# Antibody Fv variants against a bacterial lipocalin-like domain-containing protein

Target sequence: MKLVILVCLLLYSCAKKENTIINPLHGSWLMKEIHYIYPDSTYSQPQAFTGRFLFTKNHYSIMYNPWTNERIPFQILSKPSDAEILASFKTIVFNSGSYLQSDSTITSTADIAKVPGFEGGKQFYRYKITGDQLDITMFDETYPDGKKPDWYGKLNVRFVLQREELLAEGN

Starting Fv, numbered sequentially along each chain: VH: QVQLVQSGAEVKKPGSSVKVSCKASGGSSKSVIISWVRQAPGQGLEWMGRISIDTGTANYAQKFQGRVTITADKSTSTAYMELSSLRSEDTAVYYCAREEFDPWFLVFMMAYWGQGTLVTVSS VL: DIQMTQSPSSVSASVGDRVTITCRASQGIAFGLAWYQQTPGKAPKLLIYAASVLESGVPSRFSGSGSGTDFTLTISSLQPEDFATYYCQQTYSSEITFGPGTKVDIK

Backbone model:
Amino acid sequence: MKLVILVCLLLYSCAKKENTIINPLHGSWLMKEIHYIYPDSTYSQPQAFTGRFLFTKNHYSIMYNPWTNERIPFQILSKPSDAEILASFKTIVFNSGSYLQSDSTITSTADIAKVPGFEGGKQFYRYKITGDQLDITMFDETYPDGKKPDWYGKLNVRFVLQREELLAEGN
Amino acid sequence: QVQLVQSGAEVKKPGSSVKVSCKASGGSSKSVIISWVRQAPGQGLEWMGRISIDTGTANYAQKFQGRVTITADKSTSTAYMELSSLRSEDTAVYYCAREEFDPWFLVFMMAYWGQGTLVTVSS
Amino acid sequence: DIQMTQSPSSVSASVGDRVTITCRASQGIAFGLAWYQQTPGKAPKLLIYAASVLESGVPSRFSGSGSGTDFTLTISSLQPEDFATYYCQQTYSSEITFGPGTKVDIK
């Protein structure tokens, strides 16, 4: 009788005890397109300027230029005029916080926002991931007091984003 | 600098068609939405429709559905408005306007206007 | 279709007067209202959007207020260049509509 000994393949499995379920939403997503969708019409920016959405296990950050123009630099970065400050305030959307995810939806709750007073506000998204593309649409929003803008329910904002490549680490 | 330059004045007979052009230039955005608005002599402003130059998607005011066709040439950044079956009541100045979007308030506005094109319909 | 009305249809005023123009929508339009100024023979010029936000370069004597259905344009101290026709416009619906206009004439 020959005895065949299986050596150590199970030890590699034991040493690699990472059991996390890979969530394809996690990571960094570079904005490529933004679309403002009304019931009867769509206003599209198929070459959006700059934006990034970040999703970790429990937290999100979104930042993007919602405008059709590039941002104008301050003449002296550390010493902007009042006019430069006012002109620049609306050129980046930013908020960050926690989120809840289903197979097709995300509900964000902001705990830090560029707009003072939006902390505690919620935004509601539908999303779909196809390979390295994230298609995500905001279809509703509530202010921290629970009120909604009347027309947010009639406007959808759709983003098309590309997964950013992770830098290859030599380990 | 955003500029909108329209084609020149036209005189037309009843029952014919007119096609007005609007060339958009300037600005740093490649997303351009053009609305068409007319104004009959001594009257108010009347929206006719709009087009996204980049997608070619147009929508029309109900009053003009079936008579107006709005098109675009993306390569020249030019929008066109064609109004058919002209009547004397169609005598007006026809404006194009570039819409801007304020993503803070989520509103559109007609921020830039062409010089207007007078179309006279006379028998 | 959202109908827009304006009041008054015209007003006679002098330089330095305060002028108030109202605009009413047939249904709620939230902040989806803009105001335009048009002098004779010229294209309209955007003054105010989102009911109350002044367009860049518009003098601070112009102000807008309101939300929902009732909106007001105020010129705090009329200047010679302000004699014009003023139009409100809703952009809440995909079918854009303008008010009928209010003419501000020299008294």
């Amino acid at each position: 009788m020959k005895l065949v000994i299986l050596v150590c393949l199970l030890l590699y499995s034991c040493a690699k005890k990472e059991n996390t379920i890979i969530n394809p939403l996690h990571g960094s997503w570079l904005m490529k397109e933004i679309h403002y969708i009304y019931p009867d019409s769509t206003y599209s920016q198929p070459q959006a300027f700059t934006g990034r959405f970040l999703f970790t296990k429990n937290h999100y950050s979104i930042m993007y230029n919602p405008w059709t123009n590039e941002r104008i630099p301050f003449q002296i970065l550390s010493k902007p005029s009042d006019a430069e400050i006012l002109a620049s305030f609306k050129t980046i959307v930013f908020n960050s916080g926690s989120y809840l995810q289903s197979d097709s939806t995300i509900t964000s709750t902001a705990d830090i926002a560029k707009v003072p007073g939006f902390e505690g506000g919620k935004q509601f998204y539908r999303y779909k991931i196809t390979g390295d593309q994230l298609d995500i649409t905001m279809f509703d929003e509530t202010y921290p007091d629970g009120k909604k803008p009347d027309w947010y329910g009639k406007l959808n904002v759709r983003f098309v984003l590309q997964r950013e490549e992770l830098l290859a680490e030599g380990n | 600098q955003v500029q909108l330059v329209q084609s020149g004045a036209e005189v037309k007979k009843p029952g014919s068609s007119v096609k007005v052009s609007c060339k958009a230039s300037g600005g740093s955005s490649k997303s351009v939405i053009i609305s068409w608005v007319r104004q009959a002599p001594g009257q108010g402003l009347e929206w006719m429709g709009r087009i996204s130059i980049d997608t070619g998607t147009a929508n029309y005011a109900q009053k003009f559905q079936g008579r107006v066709t709005i098109t675009a040439d993306k390569s020249t950044s030019t929008a066109y408005m064609e109004l058919s079956s002209l009547r004397s009541e169609d005598t007006a100045v026809y404006y194009c306007a570039r819409e801007e979007f304020d993503p803070w308030f989520l509103v559109f506005m007609m921020a830039y206007w062409g010089q207007g094109t007078l179309v006279t319909v006379s028998s | 279709d959202i109908q827009m009305t304006q009041s008054p249809s015209s007003v006679s005023a002098s330089v330095g007067d305060r002028v108030t123009i109202t605009c009413r929508a047939s249904q709620g339009i939230a902040f989806g209202l803009a105001w335009y100024q048009q002098t004779p023979g010229k294209a309209p010029k955007l003054l105010i959007y989102a009911a109350s936000v002044l367009e860049s370069g518009v003098p601070s004597r112009f102000s807008g207020s309101g939300s929902g259905t009732d909106f007001t344009l105020t010129i705090s101290s009329l200047q010679p260049e302000d004699f014009a026709t003023y139009y409100c416009q809703q952009t809440y619906s995909s079918e854009i509509t303008f008010g009928p206009g209010t003419k501000v004439d020299i008294k």

All structures and binding outcomes here are computed predictions, not measurements.

## VH V107->L

Problem: The starting Fv, our working design, has no reliable pose, so its contacts are unknown. Is lengthening V107 in CDR-H3 to leucine predicted to weaken binding?

Solution: No, the two rank about equally. Leucine only grazes target Y38, probably too lightly to matter. Valine stays.

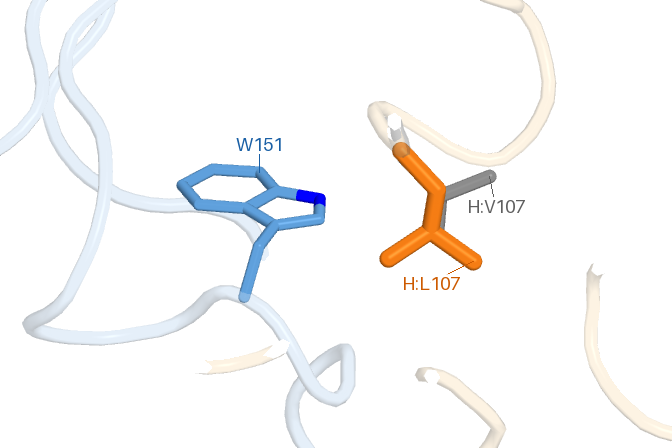
VH V107->L near target W151, with the old side chain gray, the new one orange and target residues blue. Throughout, dashed lines are the polar contacts of just the one model drawn; the text follows the consensus of the predictions, so the two can differ.

## VH P103->Y and W104->L

Problem: CDR-H3 trades a rigid proline for tyrosine and a tryptophan for leucine. How does this design fare in prediction?

Solution: It fares worse and is dropped. Its pose is uncertain, and neither substitution can be blamed individually.

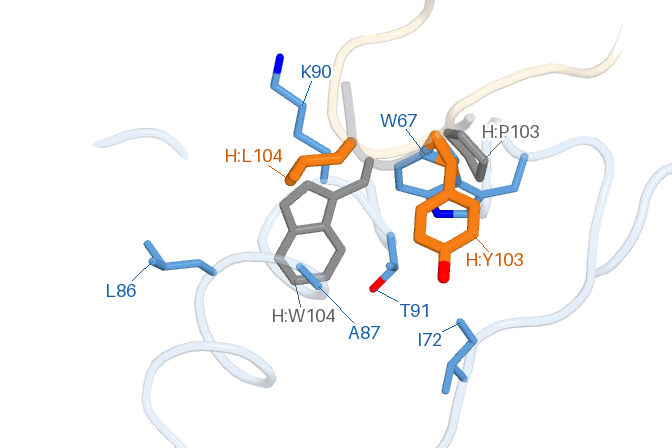
VH P103->Y and W104->L, old binder overlaid on the new pose, near target W67, L86 and K90.

## VH S29->F and VL Y92->V

Problem: CDR-H1 gains an aromatic ring while CDR-L3 loses one. Should this pair go into affinity maturation?

Solution: No; it is predicted to undermine binding. There are no dependable contacts to explain why.

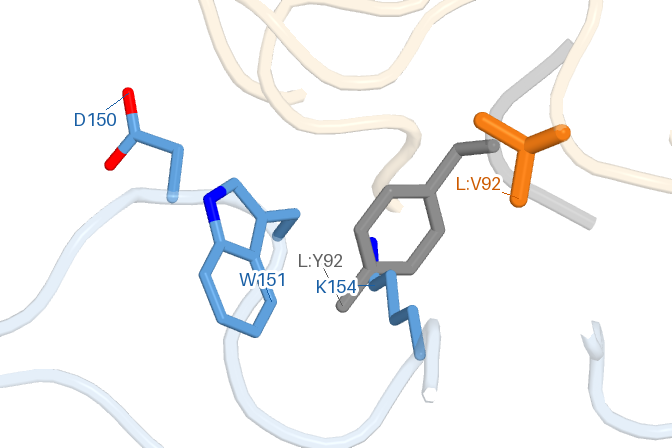
VL Y92->V near target D150, W151 and K154.

## VL A30->R and S94->Y

Problem: Small residues give way to arginine in CDR-L1 and tyrosine in CDR-L3. Is binding expected to suffer?

Solution: Yes, and the pair is set aside. Added bulk or charge could be responsible, but the interface remains unresolved.

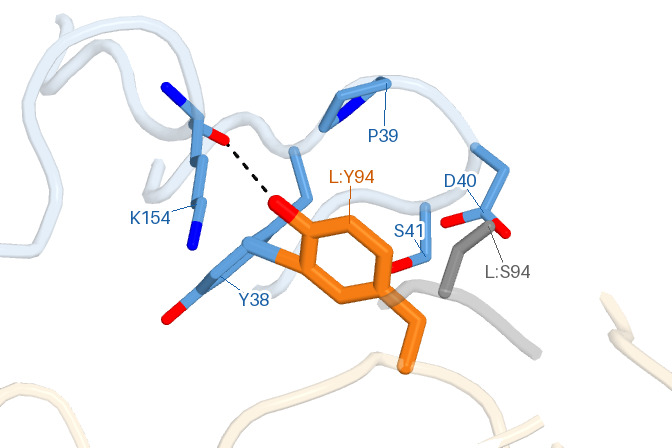
VL S94->Y near target Y38, D40 and S41.

## VH S28->D and F105->I

Problem: CDR-H1 gains a negative charge, and a CDR-H3 ring becomes a branched hydrophobic side chain. How does this compare with the working design?

Solution: It fares about equally, still without a settled pose. Neither substitution is carried forward.

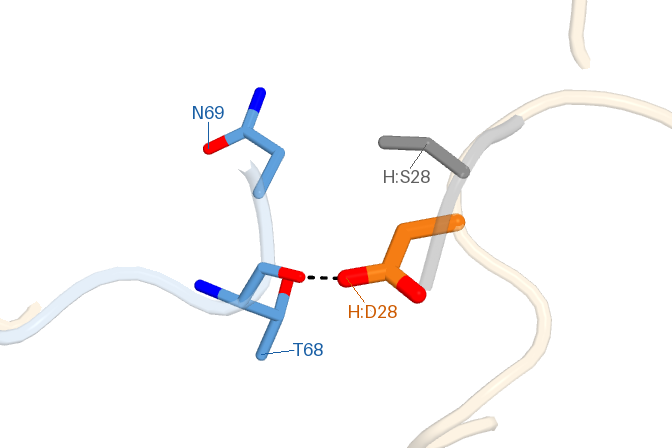
VH S28->D, old binder overlaid on the new pose, near target T68 and N69.

## VH L106->F and VL S94->N

Problem: Phenylalanine enlarges a CDR-H3 residue, and asparagine brings an amide to CDR-L3. Are they worth adopting?

Solution: No; modelled binding weakens. With the Fv's placement uncertain, this design alone cannot show which substitution is responsible.

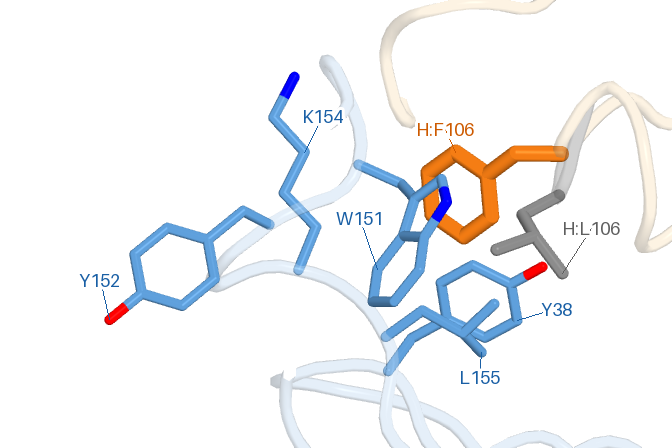
VH L106->F near target Y38, W151 and L155.

## VH W104->K

Problem: A flexible, charged lysine replaces the CDR-H3 tryptophan. Is this design predicted to bind worse?

Solution: Yes, so tryptophan stays. No contacts can be assigned, but the single substitution suggests that a broad nonpolar surface is useful here.

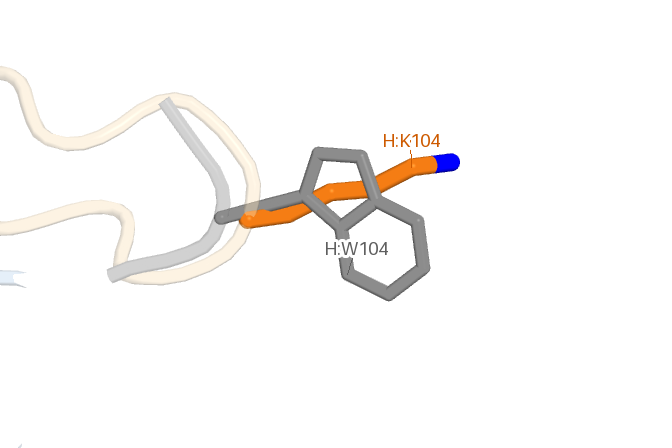
VH W104->K, old binder overlaid on the new pose, with no target residue close enough to draw.

## VH F105->G

Problem: Glycine removes this CDR-H3 side chain altogether. How does the design fare?

Solution: It ranks worse and is discarded. No trustworthy pose emerges, though glycine may loosen the loop or sacrifice packing that isoleucine could preserve.

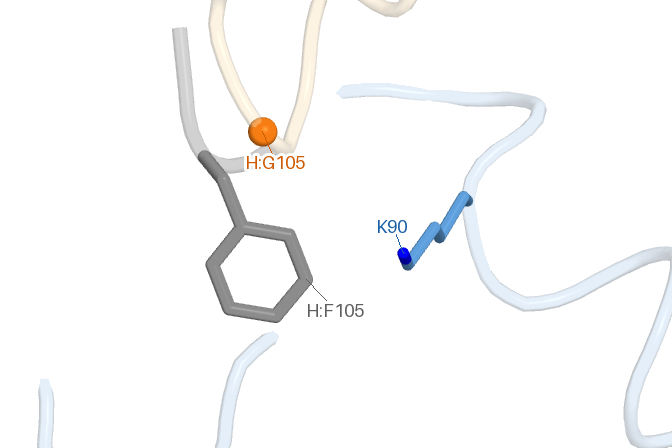
VH F105->G near target K90.

## VH L106->F

Problem: The CDR-H3 leucine becomes phenylalanine, this time alone. Should the substitution go forward?

Solution: No; it is expected to reduce affinity, which could also account for its earlier result with VL S94->N. A rigid ring may fit less well than leucine, although the contacts are unknown.

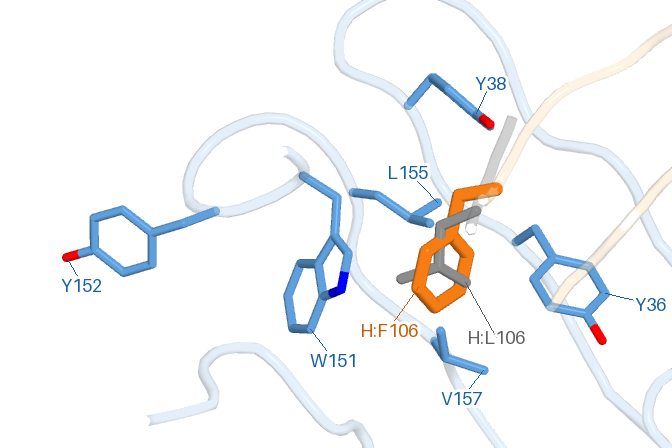
VH L106->F near target Y36, Y38, W151 and L155.

## VH S31->L and N59->F

Problem: Polar residues in CDR-H1 and CDR-H2 turn hydrophobic. Does predicted binding get worse?

Solution: No, it is about the same. The extra nonpolar surface yields no well-defined pose, and the starting Fv remains the working design.

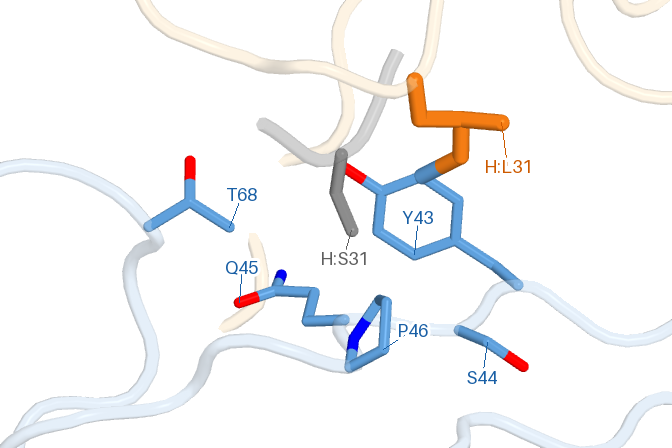
VH S31->L near target Y43, S44 and P46.

## VL F31->S and S94->H

Problem: CDR-L1 swaps phenylalanine for serine, and CDR-L3 swaps serine for histidine. Neither old residue has known contacts. How does the pair compare?

Solution: It fares better and becomes the working design. VL H94 hydrogen-bonds to target D40 and rests against D40 and S41, while VL S31 just brushes target D150. Histidine may supply a suitable partner for the acid, and serine may relieve crowding, but their contributions cannot be separated.

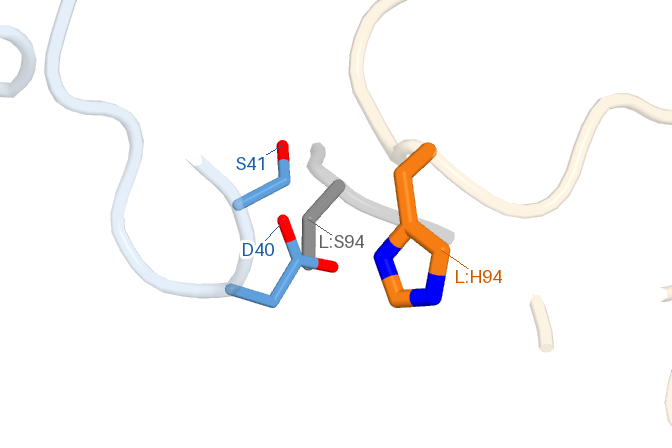
VL S94->H near target D40 and S41.

## VH W104->E and VL Y49->Q

Problem: VH W104 now lies against target F89, K90 and V115, while framework residue VL Y49 skims target K90. Should glutamate and glutamine replace them?

Solution: No; predicted binding is far worse, and the pose becomes unreliable. The likeliest cause is replacing tryptophan with a charge beside a largely hydrophobic patch. That agrees with VH W104->K, although the VL substitution may contribute.

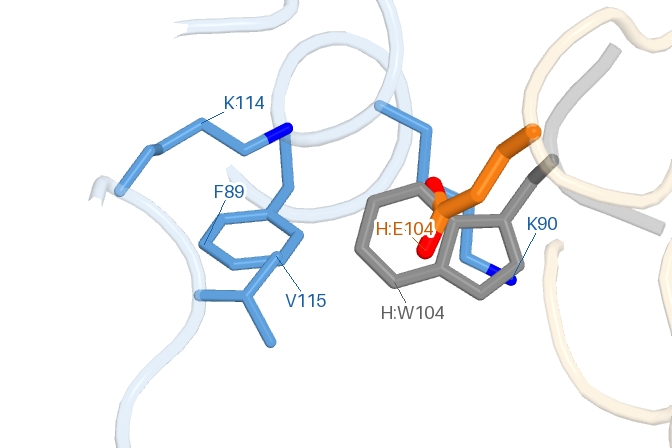
VH W104->E near target F89, K90, K114 and V115.

## VL G32->Y

Problem: G32 in CDR-L1 makes no consistent contact with the target. Is tyrosine here expected to weaken binding?

Solution: No, predicted binding is far better, and this becomes the working design. The ring lies against target D150 and K154, apparently filling space that glycine leaves empty.

Elsewhere, VH W104 reaches target V93, VH F105 meets target K90, and the VL Y92 backbone hydrogen-bonds to target K154. These gains seem to outweigh the losses: VH K30 leaves target F49, and VH L106 loses both its contact with target L155 and its backbone hydrogen bond to target Y38.

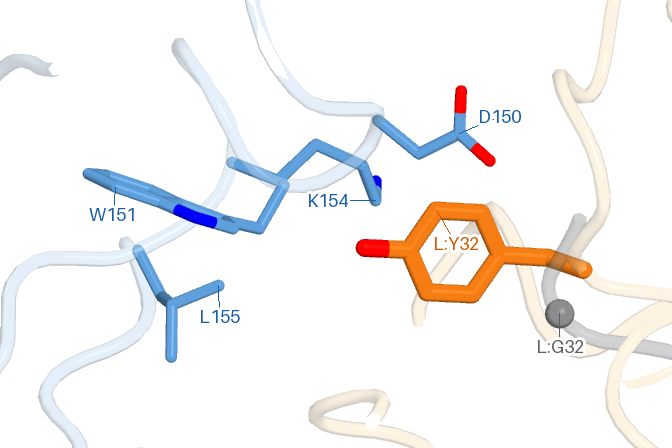
VL G32->Y near target D150, W151, K154 and L155.

## VH F108->P

Problem: F108 in CDR-H3 sits against target Y38 and Y43. How does proline fare in its place?

Solution: About equally, so the working design is unchanged. Proline keeps only the Y43 contact. VH S31 shifts from target Y43 to S44, adding a hydrogen bond between backbones, and VH K30 meets target T68. VH D102 loses its salt bridge to target K90. The gains and losses may simply cancel.

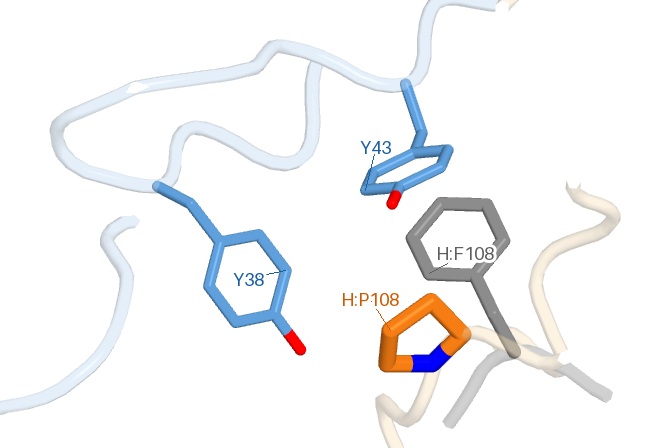
VH F108->P near target Y38 and Y43.

## VH F105->Y and F108->P

Problem: In CDR-H3, F105 touches target K90, and F108 touches target Y38 and Y43. Should tyrosine and proline enter affinity maturation together?

Solution: Yes; they are predicted to boost binding, and both join the working design. VH Y105 stays against target K90, and VH P108 against target Y43. Hydrogen bonds form from VH S28 to target T68 and from VH E99 to target Y43. VH F101 meets target Y38, while the VH D102 salt bridge is again lost.

Since proline alone changes little, tyrosine probably makes the difference, perhaps only in proline's company. Its hydroxyl gains no hydrogen bond to the target, so the benefit may be indirect.

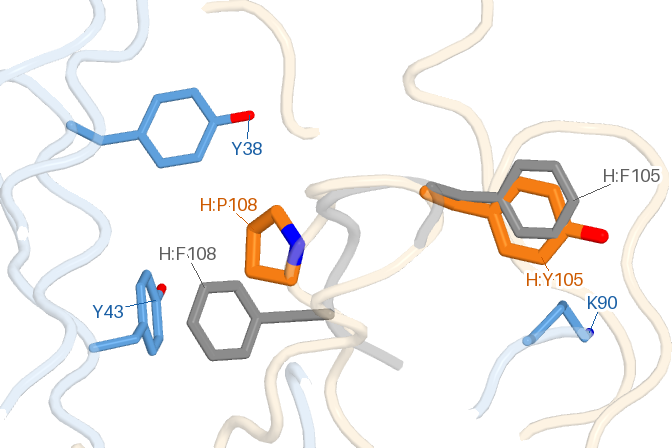
VH F105->Y and F108->P near target Y38, Y43 and K90.

## VL Y32->F

Problem: Y32 in CDR-L1 now hydrogen-bonds to target Y38 and presses against Y38, D150 and K154. Is removing its hydroxyl predicted to weaken binding?

Solution: No, the designs rank about equally, and tyrosine stays. Phenylalanine contacts target Y38, D150 and W151 without the hydrogen bond, suggesting that the ring matters more than the hydroxyl.

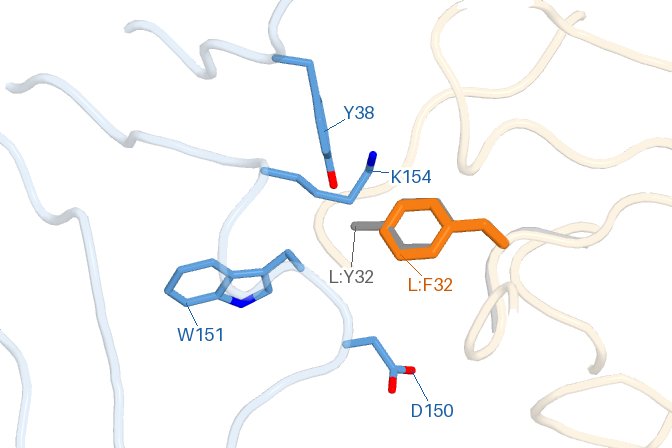
VL Y32->F near target Y38, D150, W151 and K154.

## What the predictions favor

The best design carries VH F105->Y and F108->P with VL F31->S, G32->Y and S94->H. It ranks far above the start and has a confidently modelled interface.

Its sequence: VH: QVQLVQSGAEVKKPGSSVKVSCKASGGSSKSVIISWVRQAPGQGLEWMGRISIDTGTANYAQKFQGRVTITADKSTSTAYMELSSLRSEDTAVYYCAREEFDPWYLVPMMAYWGQGTLVTVSS VL: DIQMTQSPSSVSASVGDRVTITCRASQGIASYLAWYQQTPGKAPKLLIYAASVLESGVPSRFSGSGSGTDFTLTISSLQPEDFATYYCQQTYSHEITFGPGTKVDIK

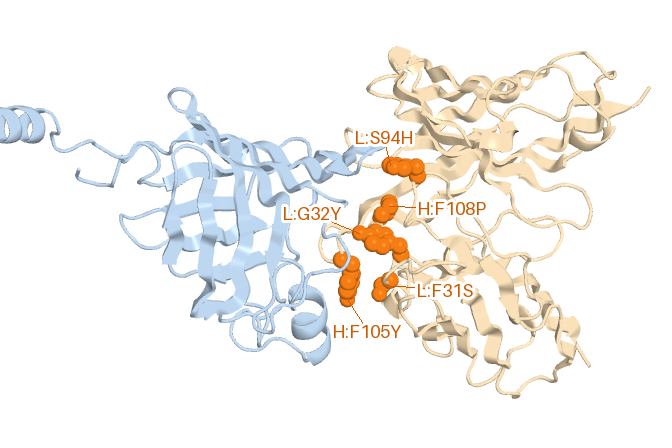
The final complex, with the target pale blue, the binder pale orange and side chains that differ from the start as orange spheres.

CDR-H3 carries much of the modelled interface. The predictions favor tryptophan at VH 104, against target F89, K90, V93 and V115, and leucine at VH 106, against target Y36, W151 and L155. They also favor tyrosine at VH 105 paired with proline at VH 108. VH F101 and P103 together cover target Y36, Y38, Y43, P66 and W67, though neither is tested alone.

In VL, the clearest preference is an aromatic ring at position 32, beside target Y38 and D150. Serine at VL 31 and histidine at VL 94 are favored as a pair, and in the best design they hydrogen-bond to target D150 and D40, respectively.

The predictions argue against a charged residue at VH 104, phenylalanine at VH 106, and glycine at VH 105 or VL 32.